# Mutations in a minibinder against a PTS system IIA component

The target was the Glc-family PTS system IIA component (TC 4.A.1) from Salibacterium, or possibly one domain of it.

Target sequence: MLKKFFQHNDTKTAVITAPVTGTYIDLKDVPDPTFSEKMMGDGFAVESKEGRLSSPVKGRVLQVFPTHQAVGIKSEEGLDILLHIGLETVDRHGEGFHVHVREGQHVETGDPLIDFSLEQVGKRAKSAVTPLILTESSQIAAMEHKDVTEVTAGETQVISVTVK

Starting binder sequence: MDRSLYQEILKTRINIFKKVLKNADGFPAAMKEELKELIEFLEENRNNEDLDDEELEAIIEEIQGMAEEFLVRIRRAARRQQ

Modelled complex:
């Protein structure tokens, strides 16, 4: 079918799943202006109900911060994604975090990235809110948010991104 | 480590430190200058075309150590802004 060959080779669409299991939060409602005013980029957040950060995409880990509170991933489609556990970082030298990945490692959607203590994150950060940020706006042609409320890590599709 | 992966890793680290610098208004001036120097060092190493695969891996490990030490200092400075 010649139609099929001409339809979609000039764009890519990335589906991004929830990075943690919990309650979806629109980025504008995150209680931290750095995220809510999109200073770091567009995206969403989830208030986590469980202590596992999972890969929201198929891609490659490019950055694991030393305290294990943040991970940078480049998706298969080329999107730069930043995941941040909690809103305010506490200097704990990695206490309460268990990292399952290293820089350069390929990941599938849903693969475990970091296990963390909800109790410790909730006590020291403002909350266990976990932003997912698309840090390079030049990569984004369009973004569509799914209508979700409760999400499951690595399963619930939250946004669909048309990649430039 | 192949050169494509090396370049992507350094690019993402550079971008993160640039965002830290953008939000470092309350940091000591000397510390902001050190952060600028770290960013420049990372950019120079990203553009170095003479490195073989083993040298790329060694440089990533060295840069990670420098970055981790500096991130501890960044967090201490950020806490003082609170």
């Amino acid at each position: 079918m010649l139609k099929k060959f001409f339809q979609h080779n000039d764009t890519k669409t990335a589906v991004i799943t929830a990075p943690v299991t919990g309650t979806y939060i629109d980025l504008k409602d995150v209680p931290d202006p750095t995220f809510s005013e999109k200073m770091m980029g567009d995206g969403f957040a989830v208030e986590s109900k469980e202590g596992r950060l999972s890969s929201p995409v198929k891609g490659r880990v490019l950055q694991v911060f030393p305290t294990h509170q943040a991970v940078g991933i480049k998706s298969e489609e080329g999107l730069d994604i930043l995941l941040h556990i909690g809103l305010e970082t506490v200097d704990r030298h990695g206490e309460g975090f268990h990292v399952h990945v290293r820089e350069g490692q390929h990941v599938e959607t849903g693969d475990p990235l970091i296990d963390f203590s909800l109790e410790q994150v909730g006590k020291r950060a403002k909350s266990a809110v976990t932003p997912l940020i698309l840090t390079e706006s030049s990569q984004i042609a369009a973004m569509e948010h799914k209508d979700v409320t409760e999400v499951t890590a690595g399963e619930t599709q939250v946004i669909s991104v048309t990649v430039k | 480590m192949d050169r494509s992966l090396y370049q992507e890793i350094l690019k993402t680290r550079i971008n993160i430190f640039k965002k830290v610098l953008k939000n470092a208004d309350g940091f000591p001036a000397a510390m902001k200058e050190e952060l600028k120097e770290l960013i420049e060092f990372l950019e120079e190493n990203r553009n170095n075309e003479d490195l073989d695969d083993e040298e790329l891996e060694a440089i990533i490990e060295e840069i990670q150590g420098m970055a981790e030490e500096f991130l501890v200092r960044i967090r201490r400075a950020a806490r003082r802004q609170q």

All structures and effects reported here were predicted by computation, and none was measured.

## Round 1: T12R and R75Q

Relative to the starting design, which was the initial reference, T12R and R75Q together weakened the predicted association with the target. Binder T12, in helix 1, had only grazed target L62, Q63 and D80, while binder R75, in helix 3, had no consistent contact. The variant could not be placed on the target with confidence, so its new contacts were unknown. A long, charged arginine may have been hard to accommodate beside target L62, but the two mutations were not tested separately. Neither was kept.

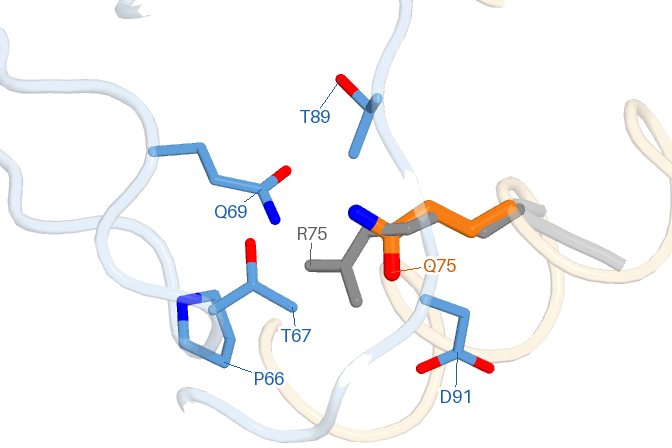
R75Q, overlaid on the reference pose, with target P66, T67, Q69, T89 and D91; in the close-ups, the old side chain is gray, the new one orange and target residues blue. These views use one predicted model apiece and draw its polar contacts as dashes; the discussion ignores those that don't recur across predictions.

## Round 2: K19N

Predicted binding worsened with K19N. In the reference, binder K19 in helix 1 lay against target M40 and T135. Lysine carries its charge at the end of a long hydrocarbon stem, which can pack against nonpolar groups such as a methionine side chain. Asparagine is shorter and more polar along its length, and probably could not supply that packing. No reliable binding pose emerged for the variant, and K19 was retained.

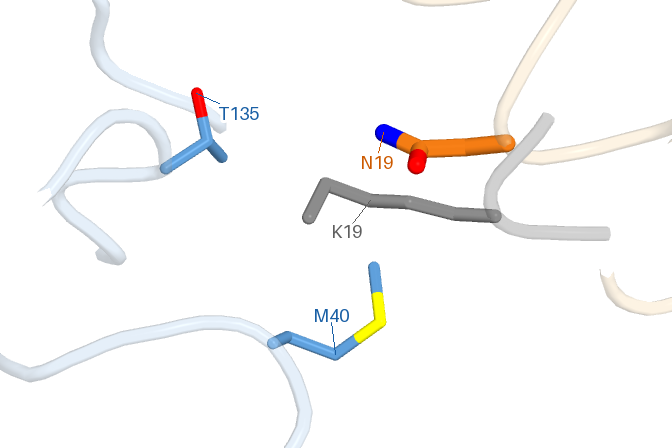
K19N, overlaid on the reference pose, with target M40 and T135.

## Round 3: R76N

R76N had an unfavorable effect on computed binding. Binder R76, in helix 3, had made no steady contact with the target, and the position of the variant on the target was uncertain. The contacts therefore did not explain the result. An indirect effect was possible, since asparagine favors helices less than arginine does and the mutation also removed a positive charge. The reference was unchanged.

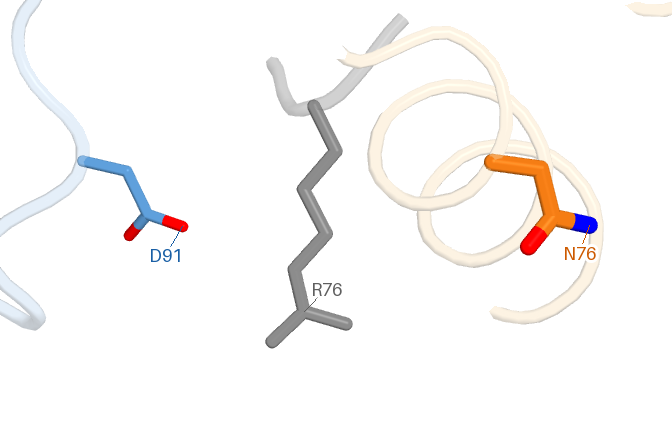
R76N, overlaid on the reference pose, with target D91.

## Round 4: N15K

The expected effect of N15K was weaker binding. Binder N15, in helix 1, had formed a hydrogen bond with target E136. A lysine could in principle pair with that glutamate, but the variant yielded no dependable pose in which to see such a pairing. The short amide may have suited the spacing better than a long, flexible side chain did, despite the complementary charge. N15 was kept.

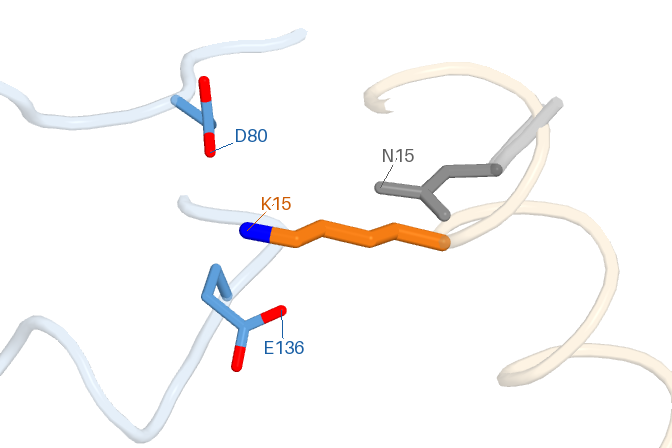
N15K with target D80 and E136.

## Round 5: L5Y and E68G

The predicted consequence of L5Y with E68G was weakened binding. Binder L5, near the start of helix 1, had packed against target G104, and binder E68, in helix 3, against target P66. Tyrosine added bulk at the first site, while glycine removed the side chain at the second and may have loosened the helix. Either change could have been responsible, and the variant's pose was too uncertain to distinguish them. Both were discarded.

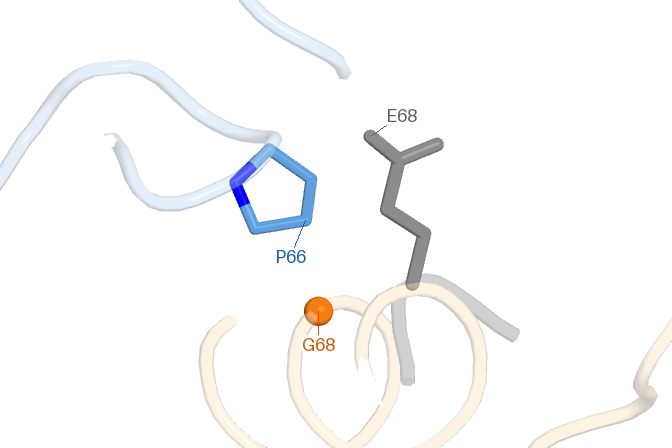
E68G, overlaid on the reference pose, with target P66.

## Round 6: D2S and R13E

Compared with the reference, D2S and R13E together strengthened the modelled association. Binder position 2, in the N-terminal loop, had no consistent target contact as either aspartate or serine. In helix 1, binder R13 had packed against target Q63 and formed a salt bridge with target E103. E13 gave up that salt bridge and instead made a hydrogen bond to Q63, whose amide can donate to a carboxylate.

New contacts also appeared elsewhere along helix 1. Binder E8 formed a salt bridge with target R60, and binder N23 made a hydrogen bond to the backbone of target M39. This suggested that the helix had settled somewhat differently, and that the original salt bridge was dispensable. Although only position 13 touched the target, the gain could not be assigned to one mutation. Both were carried forward in the new reference.

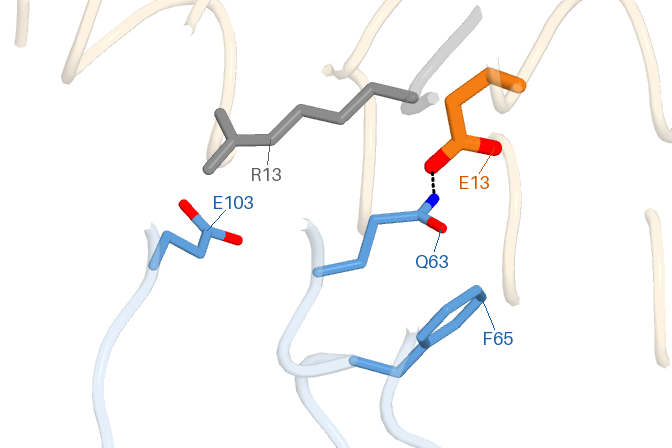
R13E with target Q63, F65 and E103.

## Round 7: I16R and A78F

With I16R and A78F, predicted binding worsened sharply. Binder I16, in helix 1, had packed against target M40 and T135, and binder A78, in helix 3, against target P33. Arginine introduced a charge at a largely nonpolar contact, and phenylalanine put a large ring where a methyl group had fitted. Both were plausible causes, but no credible pose was obtained and their effects were not separated. Neither mutation was retained.

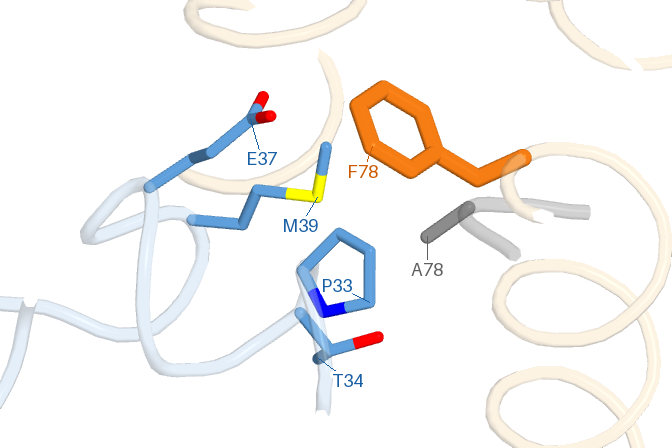
A78F with target P33, T34, E37 and M39.

## Round 8: Q64N

The computed effect of Q64N on binding was strongly unfavorable. Binder Q64, in helix 3, had rested against target P66 and formed a hydrogen bond with target E103. Asparagine kept the amide but held it one methylene closer to the backbone, where it may have been poorly placed for this surface. The variant had no well-defined position on the target, so that explanation remained tentative. The reference stayed as it was.

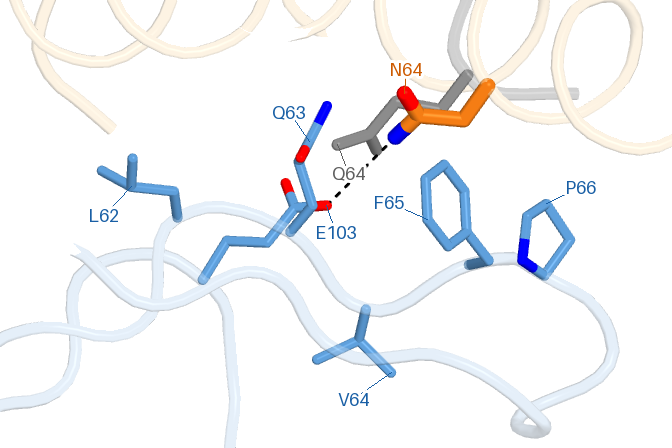
Q64N with target L62, Q63, V64, F65, P66 and E103.

## Round 9: E8W and V20F

Binding was expected to become much weaker with E8W and V20F, both in helix 1. Binder E8 had formed a salt bridge with target R60 and packed against target L62 and K74, while binder V20 had packed against target M40. Tryptophan removed a negative charge from a basic patch, and phenylalanine may have crowded the methionine. The variant could not be docked with confidence, and the loss could not be divided between the two aromatic residues. Both were dropped.

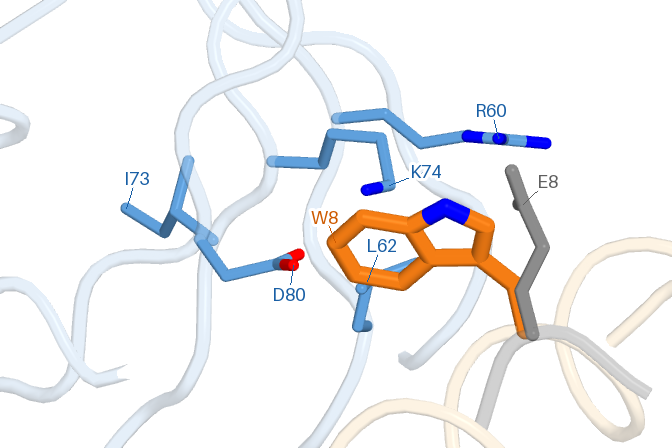
E8W, overlaid on the reference pose, with target R60, L62, I73, K74 and D80.

## Round 10: V72I and A78I

V72I combined with A78I led to greatly weakened binding in the prediction. Both sites were in helix 3, where binder V72 had touched target V90 and binder A78 had touched target P33. The mutations preserved nonpolar character but added volume, and no reliable pose resulted. Together with round 7, this was consistent with limited room beside P33, although position 78 was never changed alone. Neither mutation was kept.

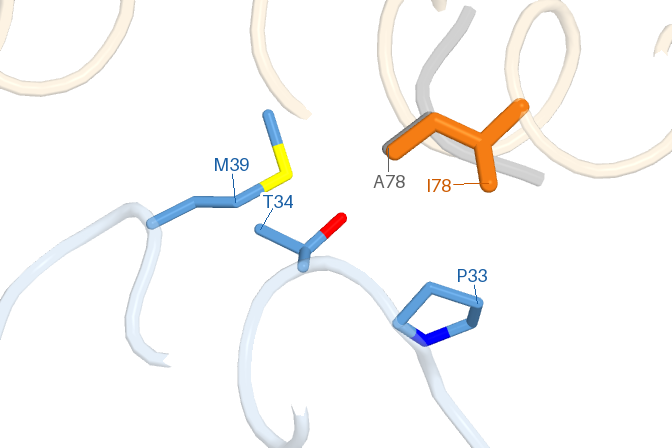
A78I with target P33, T34 and M39.

## Round 11: L71K

Relative to the reference, L71K greatly weakened the predicted association. Binder L71, in helix 3, had made only slight contact with target M40 and F65, which by itself hardly explained so large a loss. Both target residues are hydrophobic, however, and a lysine beside them may have paid a cost for burying its charge. The leucine may also have supported the binder's own fold. The variant's pose was unresolved, and L71 was retained.

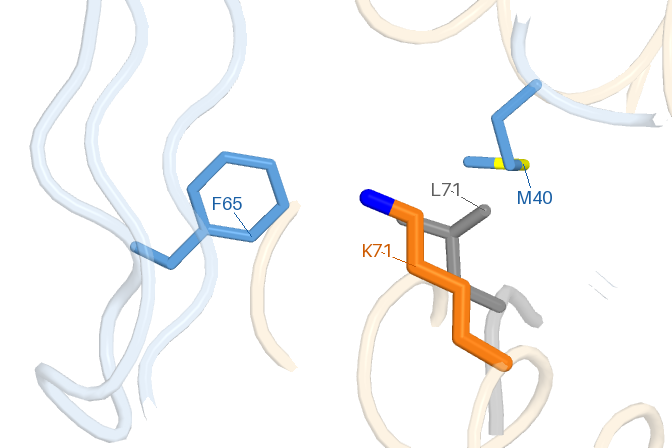
L71K with target M40 and F65.

## Round 12: I9V and Q64Y

Modelled binding worsened markedly with I9V and Q64Y. Binder I9, in helix 1, had packed against target L62 and E103, and valine offered one carbon less for that contact. In helix 3, tyrosine replaced the binder glutamine that met target P66 and E103 with a rigid ring that may not have fitted. No trustworthy pose was available, and either mutation could have contributed. Both were rejected.

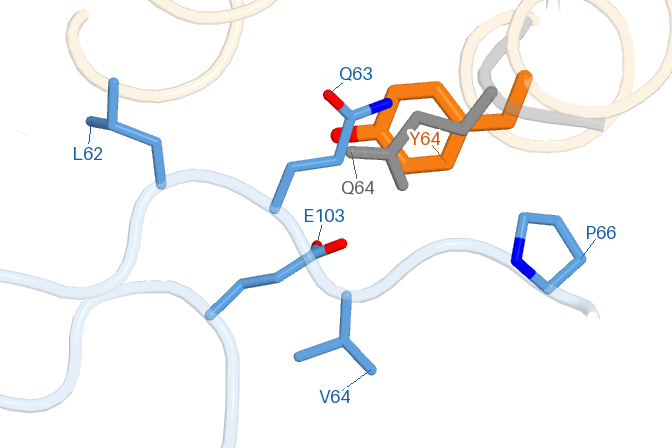
Q64Y with target L62, Q63, V64, P66 and E103.

## Round 13: K19N and Q64L

K19N together with Q64L had a strongly unfavorable predicted effect on binding. In this reference, binder K19 packed against target M40 and G41, and asparagine again shortened its reach. Leucine at binder position 64 placed a branched, nonpolar side chain where glutamine had met target P66 and hydrogen-bonded to target E103. The variant lacked a convincing pose. Because K19N alone had already lowered predicted binding in round 2, the share due to Q64L was unclear. The reference did not change.

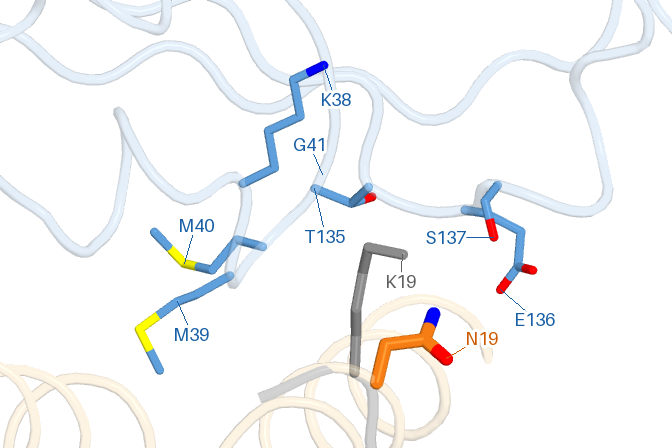
K19N, overlaid on the reference pose, with target K38, M39, M40, G41, T135, E136 and S137.

## Round 14: V20I and Q64G

The expected effect of V20I with Q64G was much stronger binding. Binder V20 had packed against target M40 only, whereas I20 reached both M39 and M40. The added carbon thus extended a hydrophobic contact, with less bulk than the phenylalanine of round 9. Binder G64 lost the hydrogen bond to target E103 and only brushed target Q63, F65 and P66.

That hydrogen bond was evidently not essential, so its loss was unlikely to be the whole explanation for the asparagine, tyrosine and leucine variants. Those side chains may have fitted awkwardly at a close approach that flexible glutamine tolerated and glycine left clear. Neither mutation was tested alone, so the gain belonged to the pair. Both entered the new reference.

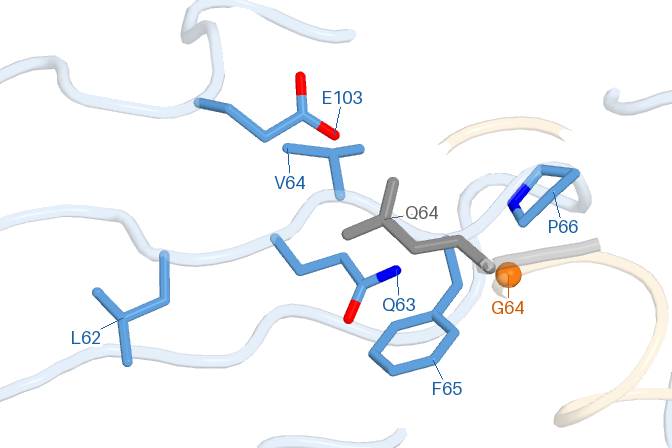
Q64G with target L62, Q63, V64, F65, P66 and E103.

## Round 15: T12F

The predicted consequence of T12F was greatly strengthened binding. Binder T12 had made only marginal contact with target L62 and D80. F12 packed against target L62, F65, G72, D80, I81 and L82, a mostly nonpolar patch formed largely by strands. The ring appeared to fill a hollow that threonine had left open, helped by the absence of a side chain on target G72. Such a site would also be expected to disfavor the arginine tried in round 1.

Nearby, binder I9 gained packing against target E103 and binder E13 against target Q63, and in helix 3 binder R79 formed a salt bridge with target E88. Binder E8 lost its packing against target L62 and K74, along with a salt bridge to K74. As the only mutation in this round, T12F accounted for the net gain, and it was kept.

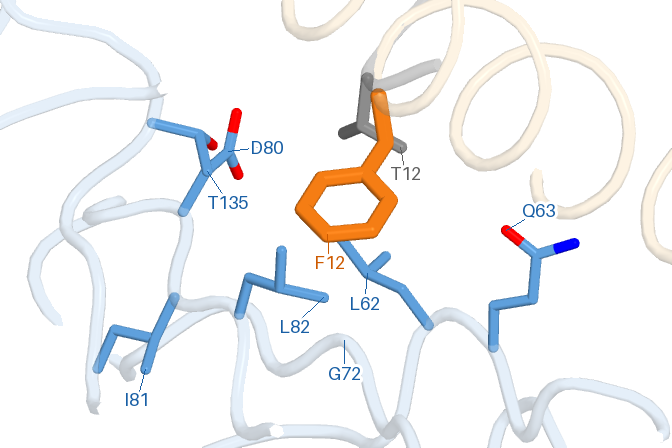
T12F with target L62, Q63, G72, D80, I81, L82 and T135.

## Final design

The best design carried D2S, T12F, R13E, V20I and Q64G. Its predicted binding was far stronger than that of the starting design, and its interface was modelled with confidence.

Final binder sequence: MSRSLYQEILKFEINIFKKILKNADGFPAAMKEELKELIEFLEENRNNEDLDDEELEAIIEEIGGMAEEFLVRIRRAARRQQ

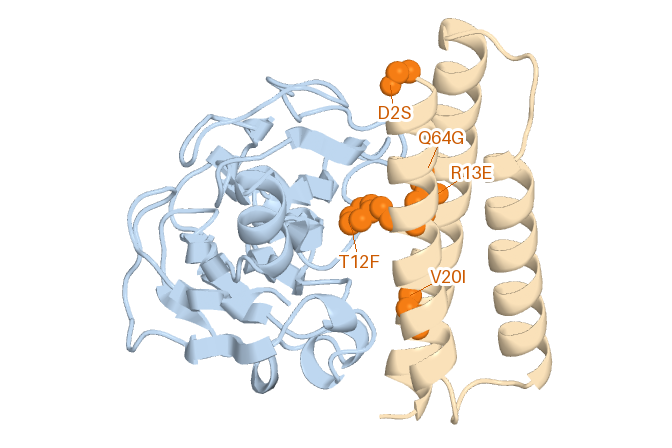
The final complex, with the target in pale blue, the binder in pale orange and the side chains that differ from the start as orange spheres.

## What the predictions favored

Binder helix 1 carried much of the interface. The clearest preference was for an aromatic ring at binder position 12, set into the patch around target L62, F65, G72 and L82, with binder I9 alongside. A second hydrophobic area, target M39 and M40, was covered by binder I16, I20, F27 and the long stem of K19. Polar contacts flanked this packing: binder E8 paired with target R60, E13 with target Q63, N15 with target E136, K19 with target S137, and N23 with the backbone of target M39.

In helix 3, the best design had glycine at binder position 64 near target P66, and a small alanine at position 78 against target P33, although the evidence for both came from paired mutations. Binder E68 hydrogen-bonded to target T67, and binder R79 formed salt bridges with target D32 and E88.

Single mutations argued against lysine at binder positions 15 and 71, and against asparagine at 19, 64 and 76. Paired mutations suggested, less firmly, avoiding positive charge at 12 and 16, aromatic residues at 8 and 20, and added bulk at 64 and 78. Overall, the predictions favored filling the target's nonpolar patches with side chains of matching size, even at the cost of an existing salt bridge or hydrogen bond.